# Editing a minibinder against a Bdellovibrio DUF4286 protein

The target was a DUF4286 domain-containing protein from Bdellovibrio.

Target sequence: MVTYIVQLAVRWETYPEYVEWLKNEHIAEVLALPGFIKAELCLRKGGAMEASSKDVKIIYTLKDEDAIKTYMSEYAMQMREKGLEKFSGQFSAQREVWLETINFTSK

Starting binder sequence: SELLRREAGRLIMTARTPAEYARVAELSSRIVDNEIGRELLIDYARDQVTDPFVREILAEVLAEHAQ

Here is the predicted structure of the unmutated complex.
């Protein structure tokens, strides 16, 4: 399995709308693409603002290396464009790909 | 514009022939016509592209539209 991580810093004024957009539209669109298995949306708890932005992390699990290659070549530019059209100047993103993911569960 | 984005993304990630490299330059030049397209190419060049020929092509296209 492959792990694809999107780390976001979102301006505090935009954060509620951005998170609602992720929950209600964007993550579902990405999960509908070939080879995506699940997504985990990681949000920080707390209401205190110490900086001009808030962190958001999305962890996608894809079935294999071919799935992430297909995403990058066929879909990623279009998906990133949708976010930029709505929120350009309001967030920054860093992205990581881990080509081998070994999962452990309690039992 | 969806077709342009898909073809550009495909070639940026998979180009290997001189004709394909020329096509990357052409499509990238059309994409950087606006701020969103420019930001998309910067993201790709920074995060995903490993082919040194494609990196050089994207750097040249971005430099032509910086000023």
């Amino acid at each position: 399995m492959v792990t694809y991580i999107v780390q976001l810093a979102v301006r505090w004024e935009t954060y509620p709308e951005y998170v609602e957009w992720l929950k209600n539209e964007h993550i579902a669109e990405v999960l509908a693409l070939p080879g995506f298995i699940k997504a985990e949306l990681c949000l920080r708890k707390g209401g205190a603002m110490e900086a001009s932005s808030k962190d958001v992390k999305i962890i996608y699990t894809l079935k294999d290396e071919d799935a992430i290659k297909t995403y990058m070549s066929e879909y990623a530019m279009q998906m990133r464009e949708k976010g930029l059209e709505k929120f350009s100047g309001q967030f920054s993103a860093q992205r990581e790909v881990w080509l081998e993911t070994i999962n452990f569960t309690s039992k | 514009s969806e077709l342009l984005r898909r073809e550009a993304g495909r070639l940026i990630m998979t180009a290997r022939t001189p004709a394909e490299y020329a096509r990357v330059a052409e499509l990238s030049s059309r994409i950087v016509d606006n701020e969103i397209g420019r930001e998309l190419l910067i993201d790709y060049a920074r995060d995903q592209v490993t082919d040194p020929f494609v990196r050089e092509i994207l750097a040249e296209v971005l430099a032509e539209h910086a000023q």

All structures and binding outcomes described here were predicted computationally rather than measured.

## Q48D

The first edit replaced Q48, in the binder's third helix, with aspartate. The starting design could not be placed reliably on the target, so the glutamine had no identifiable partners.

The design ranked far higher than the start and became the reference, the design on which further edits were made and against which they were judged. D48 formed a salt bridge with target R80 and rested against target M72. A carboxylate complements arginine's positive charge as a neutral amide cannot, and this pairing probably helped settle the binder in one position.

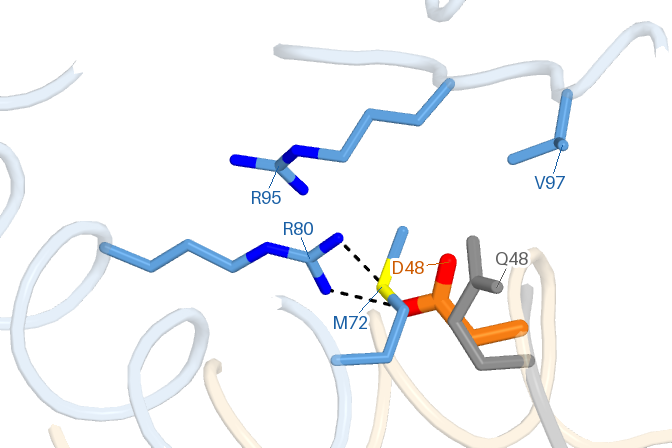
Q48D with target M72, R80, R95 and V97, showing the old side chain in gray, the new one in orange and target residues in blue. Only one of the repeated predictions is pictured each time, with dashes for its possible hydrogen bonds; the text counts only contacts that most of the models share.

## D47L

The neighboring binder residue, D47, lay against target R95 and made a hydrogen bond to its backbone. It was changed to leucine.

This design ranked far lower than the reference, and the edit was dropped. The binder no longer had a dependable placement on the target. Leucine is branched much like aspartate, but its side chain cannot form hydrogen bonds, which suggests that the polar link to the target backbone was an important anchor.

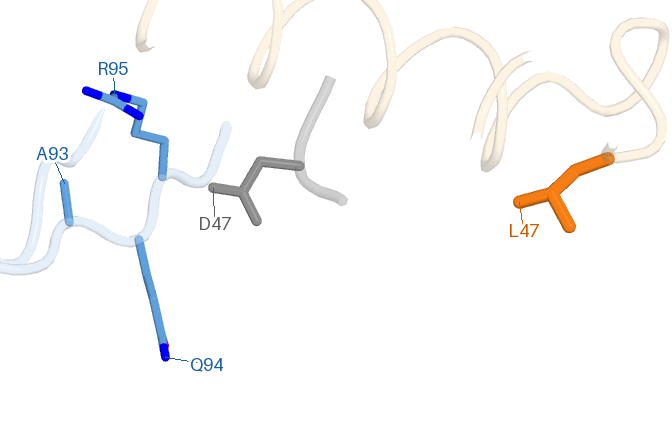
D47L laid onto the earlier design's pose, with target A93, Q94 and R95.

## E2Y

Tyrosine replaced E2, a residue at the start of the binder's first helix that only grazed target Q78.

The ranking was essentially unchanged, so the reference kept E2. The larger ring made fuller contact with target Q78, but covering more of this flexible, polar side chain apparently added little.

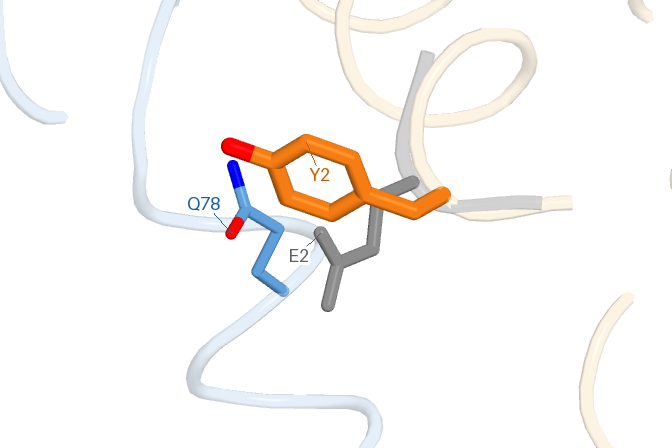
E2Y beside target Q78.

## E64R

E64, in the binder's fourth helix, had no lasting contact with the target. An edit to arginine reversed its charge.

The design ranked about level with the reference and was not adopted. R64 did not engage the target either, which probably explains why either charge was acceptable.

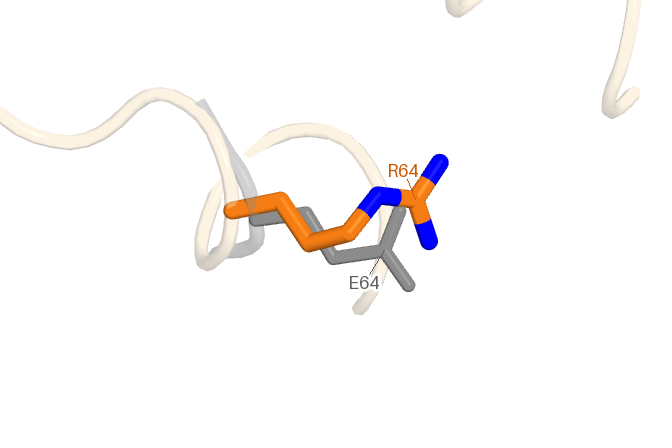
E64R, with no target residue near enough to draw.

## E2T, R6A and R46V

These edits involved two binder helices. In the first, E2 brushed target Q78, and R6 brushed target S73, E74 and Q78. In the third, R46 made a hydrogen bond to the backbone of target A93, while sitting near the like charge of target R95.

The combination ranked lower and was discarded. T2 and V46 had no persistent target contacts, and A6 kept only a faint one with target S73. Losing the backbone hydrogen bond may have outweighed any relief from charge repulsion, and both valine and threonine are less suited to helices than the residues they replaced. No single edit could be blamed, however.

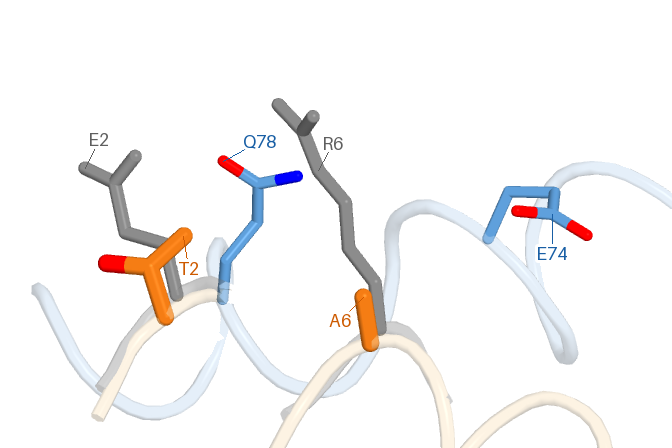
R6A and E2T with target E74 and Q78.

## R5Y, L11A and D48S

In the binder's first helix, R5 lay against target M77 and E81 and formed a salt bridge with the latter, while L11 had no regular target partner. They became tyrosine and alanine. D48, which touched target M72 and paired with target R80, became serine.

Together the edits left the ranking about where it was, and the reference stood. Y5 still covered target M77 and E81, without the salt bridge, and S48 made a hydrogen bond to target R80. A short, neutral side chain could thus serve as the arginine's partner in this combination, although gains and losses among the edits may have cancelled.

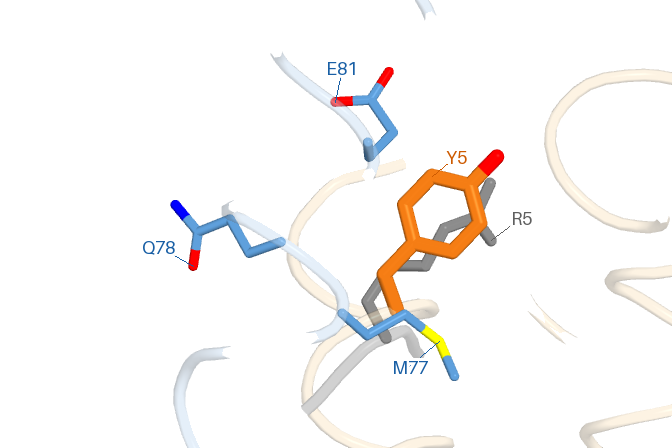
R5Y with target M77, Q78 and E81.

## E2A, R5Y and E39Q

Here R5Y was combined with alanine at binder position 2 and glutamine at position 39. E2 had skimmed target Q78, R5 had contacted target M77 and E81, and E39, in the third helix, had leaned on target L84.

The design ranked higher, and all three edits passed into the new reference. Each new residue kept the same neighbors, though Y5 lacked the salt bridge, and binder Y44 gained contact with target M72. Removing two glutamates may have suited a target helix bearing the acidic E74, E81 and E85, and neutral glutamine may sit more easily against a leucine. This comparison could not separate the contributions.

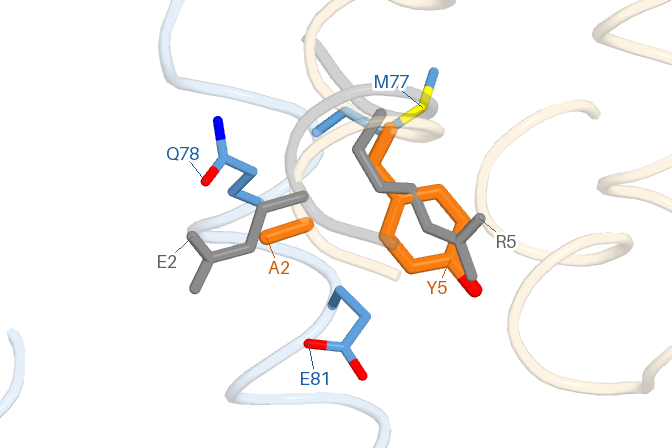
R5Y and E2A with target M77, Q78 and E81.

## L11A

L11A was next made alone, shortening a leucine in the binder's first helix that had no sustained target contact.

It ranked higher than the reference and was carried forward. A11 also stayed out of the interface, but binder A8, about one helical turn away, now rested on target M77. The smaller side chain may have let the helix settle differently against the target, an indirect way to improve a predicted interface.

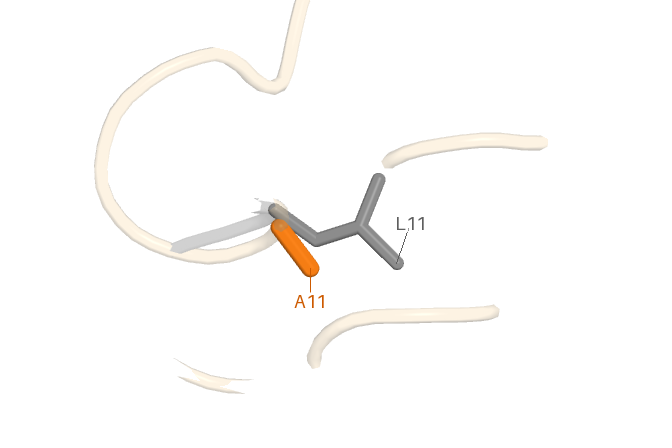
L11A, with no target residue close enough to show.

## S29D, E60R and Q67R

These edits altered charges at S29 in the binder's second helix, E60 in its fourth and Q67 at its tail. None of the three was in regular contact with the target.

No real change in rank followed, and the edits were left behind. The replacements found no target partners either, so their charges probably had little influence on the interface.

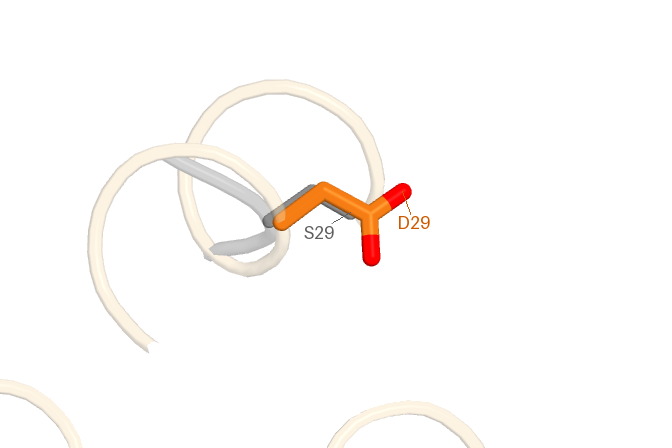
S29D, with no target residue within drawing range.

## A66S

A66, in the binder's terminal loop and outside the interface, was changed to serine.

The design ranked on a par with the reference, which was retained. S66 made no lasting target contact, and a small added hydroxyl near the chain's end presumably disturbed little.

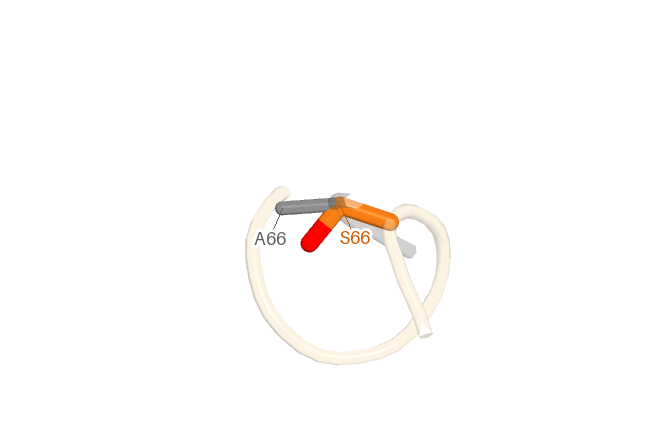
A66S, with no target residue near enough to appear.

## N34T

Threonine replaced N34, which lay in the loop between the binder's second and third helices and had no stable target contact.

This design ranked lower and was set aside. T34 remained off the target, yet contacts changed along the third helix. Binder Y44 came away from target R80, binder R46 lost its hydrogen bond to target A93, and binder D47 left target Q94 and took up contact with target M72 and a salt bridge with target R80. Binder R10 also gained contact with target E74.

Asparagine can adopt backbone conformations that are difficult for threonine, so the edit may have altered the turn and shifted the helix after it.

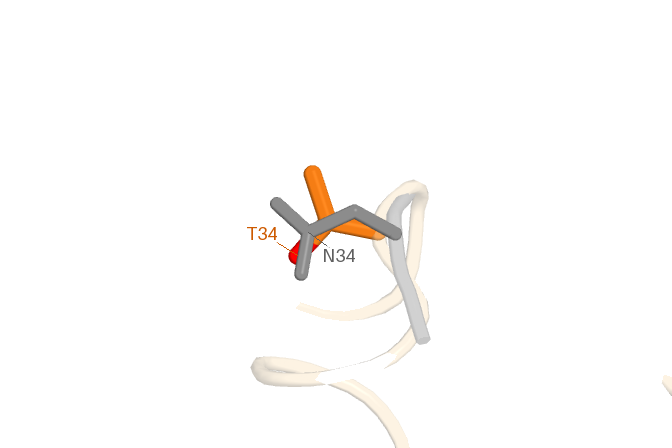
N34T, with no target residue close enough to draw.

## S28A, I31V and A59Y

Two edits trimmed S28 and I31 in the binder's second helix, and another enlarged A59 in its fourth. Only I31 reached the target, with a glancing contact to M77.

The design ranked far lower, and none of the edits was kept. V31 still grazed target M77, while A28 and Y59 had no consistent target partners. Binder R10, Y44, R46 and D47 underwent the same contact changes as with N34T. This suggested a similar displacement of the binding face, without showing which edit caused it.

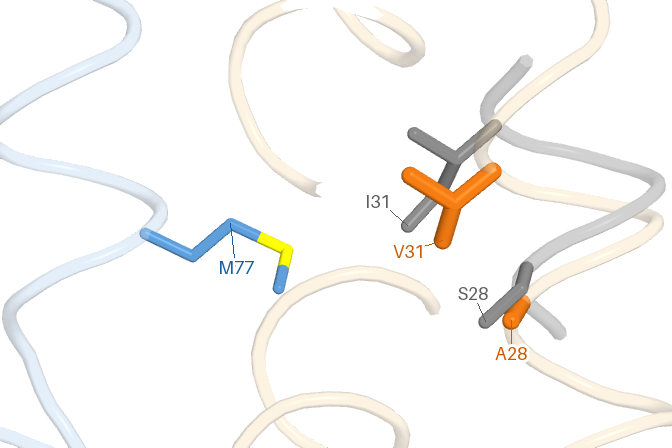
I31V and S28A with target M77.

## L3E

L3, in the binder's first helix, had no persistent target contact and was replaced by glutamate.

The ranking held roughly steady, and the reference kept its leucine. E3 also stayed clear of the target. Tolerance of both a hydrophobic and a charged residue suggested a position exposed to solvent.

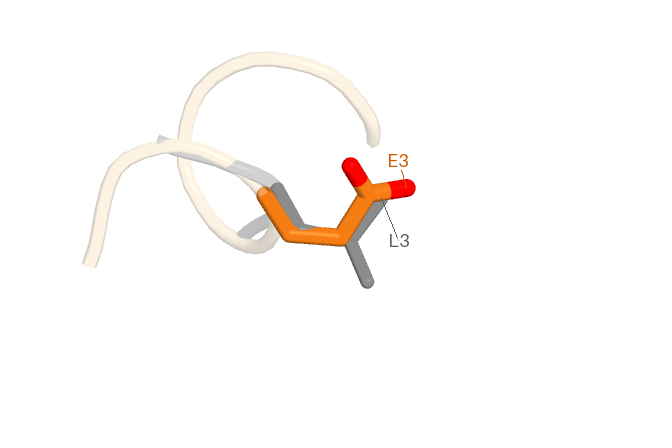
L3E, with no target residue near enough to show.

## A59Y

A59Y was then made by itself, putting a large aromatic ring at a position in the binder's fourth helix that did not engage the target.

The single edit ranked far lower and was rejected, showing that it could have accounted for the drop seen with S28A and I31V. Y59 made no lasting target contact. Once more, binder Y44 lost target R80, binder R46 lost its bond to target A93, and binder D47 exchanged target Q94 for M72 and R80. Binder V49 also came against target M72.

The ring may not have fitted among the binder's own helices, forcing a rearrangement. As with N34T, a new salt bridge did not make up for the disruption.

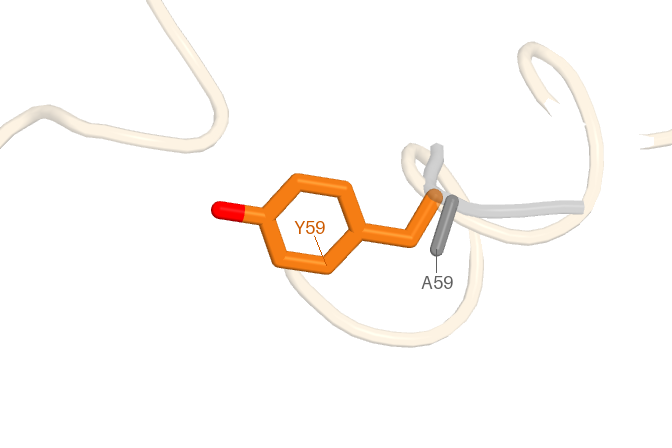
A59Y, with no target residue within drawing range.

## Y44D

Y44, in the binder's third helix, nestled among target M72, M77 and R80 and made hydrogen bonds to the backbone of both methionines. It was changed to aspartate.

The result ranked far lower than the reference, so tyrosine stayed. D44 formed a salt bridge with target R80, but the ring's contacts and the hydrogen bonds disappeared, and binder A8 parted from target M77. The site probably needed both a broad nonpolar surface and a hydroxyl able to reach the backbone, and a short carboxylate offered neither.

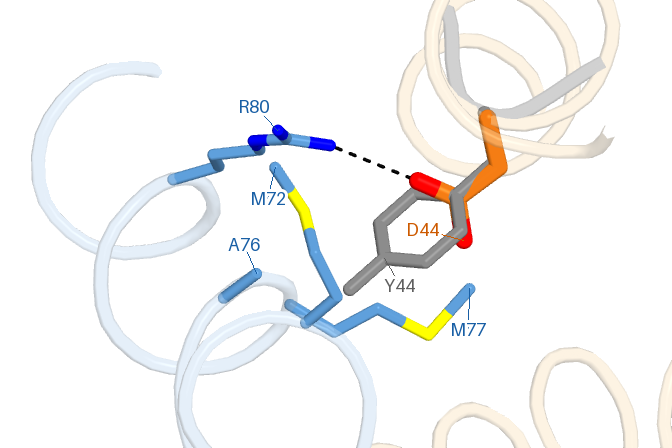
Y44D with target M72, A76, M77 and R80.

## Y5R

Binder Y5, which in the reference lay across target M77, Q78 and E81, was returned to the original arginine.

The two designs ranked about equally, and Y5 was retained. R5 contacted target M77 and E81 and restored the salt bridge to the latter. Binder I31 moved into fuller contact with target M77, while binder Y44 no longer pressed against target M72. Either a long charged side chain or a ring seemed adequate here, making it unlikely that R5Y alone explained the earlier gain with E2A and E39Q.

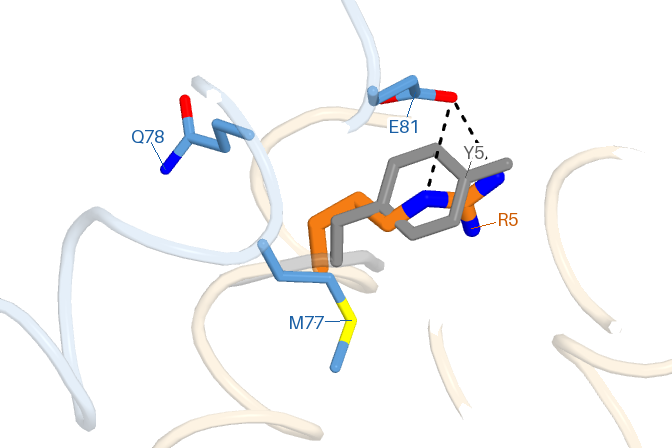
Y5R with target M77, Q78 and E81.

## T14S

T14, in the binder's first helix, made a marginal contact with target S73. Changing it to serine removed a methyl group.

This made no appreciable difference to the ranking, and the reference remained in place. S14 had no regular target contact, while binder R10 gained one with target E74. The threonine's light touch had probably contributed little.

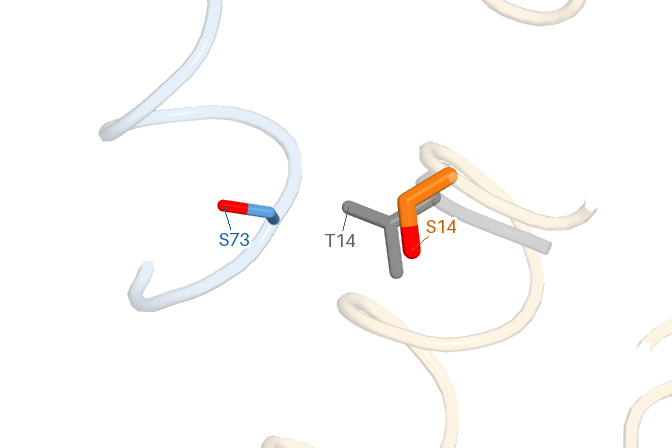
T14S beside target S73.

## The final design and what the predictions favor

The best design overall carried Q48D, E2A, R5Y, E39Q and L11A. It ranked far higher than the start, and its interface was predicted with confidence.

Final binder sequence: SALLYREAGRAIMTARTPAEYARVAELSSRIVDNEIGRQLLIDYARDDVTDPFVREILAEVLAEHAQ

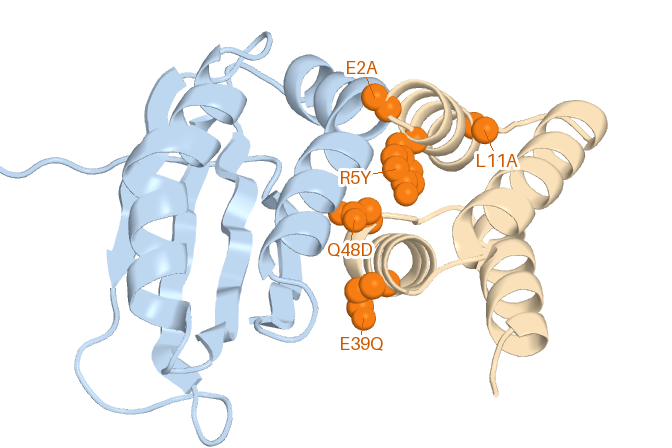
The whole final complex, with the target in pale blue, the binder in pale orange and side chains that differ from the start as orange spheres.

The predictions favor a binder whose third helix spans the target's helical surface around M72, M77 and R80 and its strand from A93 to R95. The clearest preferences are tyrosine at binder position 44 to fit against the methionines and bond to their backbone, aspartate at 47 to bond to the backbone of target R95, and aspartate at 48 to pair with target R80. Serine at 48 was tolerated, but was tried only alongside other edits.

Other roles rest mainly on modelled contacts. Binder D43 paired with target R95, and binder R46 bonded to the backbone of target A93. Binder I36, Q39 and L40 gathered uncharged side chains around target L84. From the first helix, binder A8 met target M77, binder M13 met target M72 and S73, and binder R6 and R10 brought positive charge to target E74. Binder position 5 accepted tyrosine or arginine over target M77 and E81.

Outside the interface, the predictions favor alanine at binder positions 11 and 59 and asparagine at 34. They disfavor a bulky ring at 59, threonine at 34, leucine in place of the hydrogen-bonding D47, and giving up the ring and hydroxyl of Y44 for a salt bridge.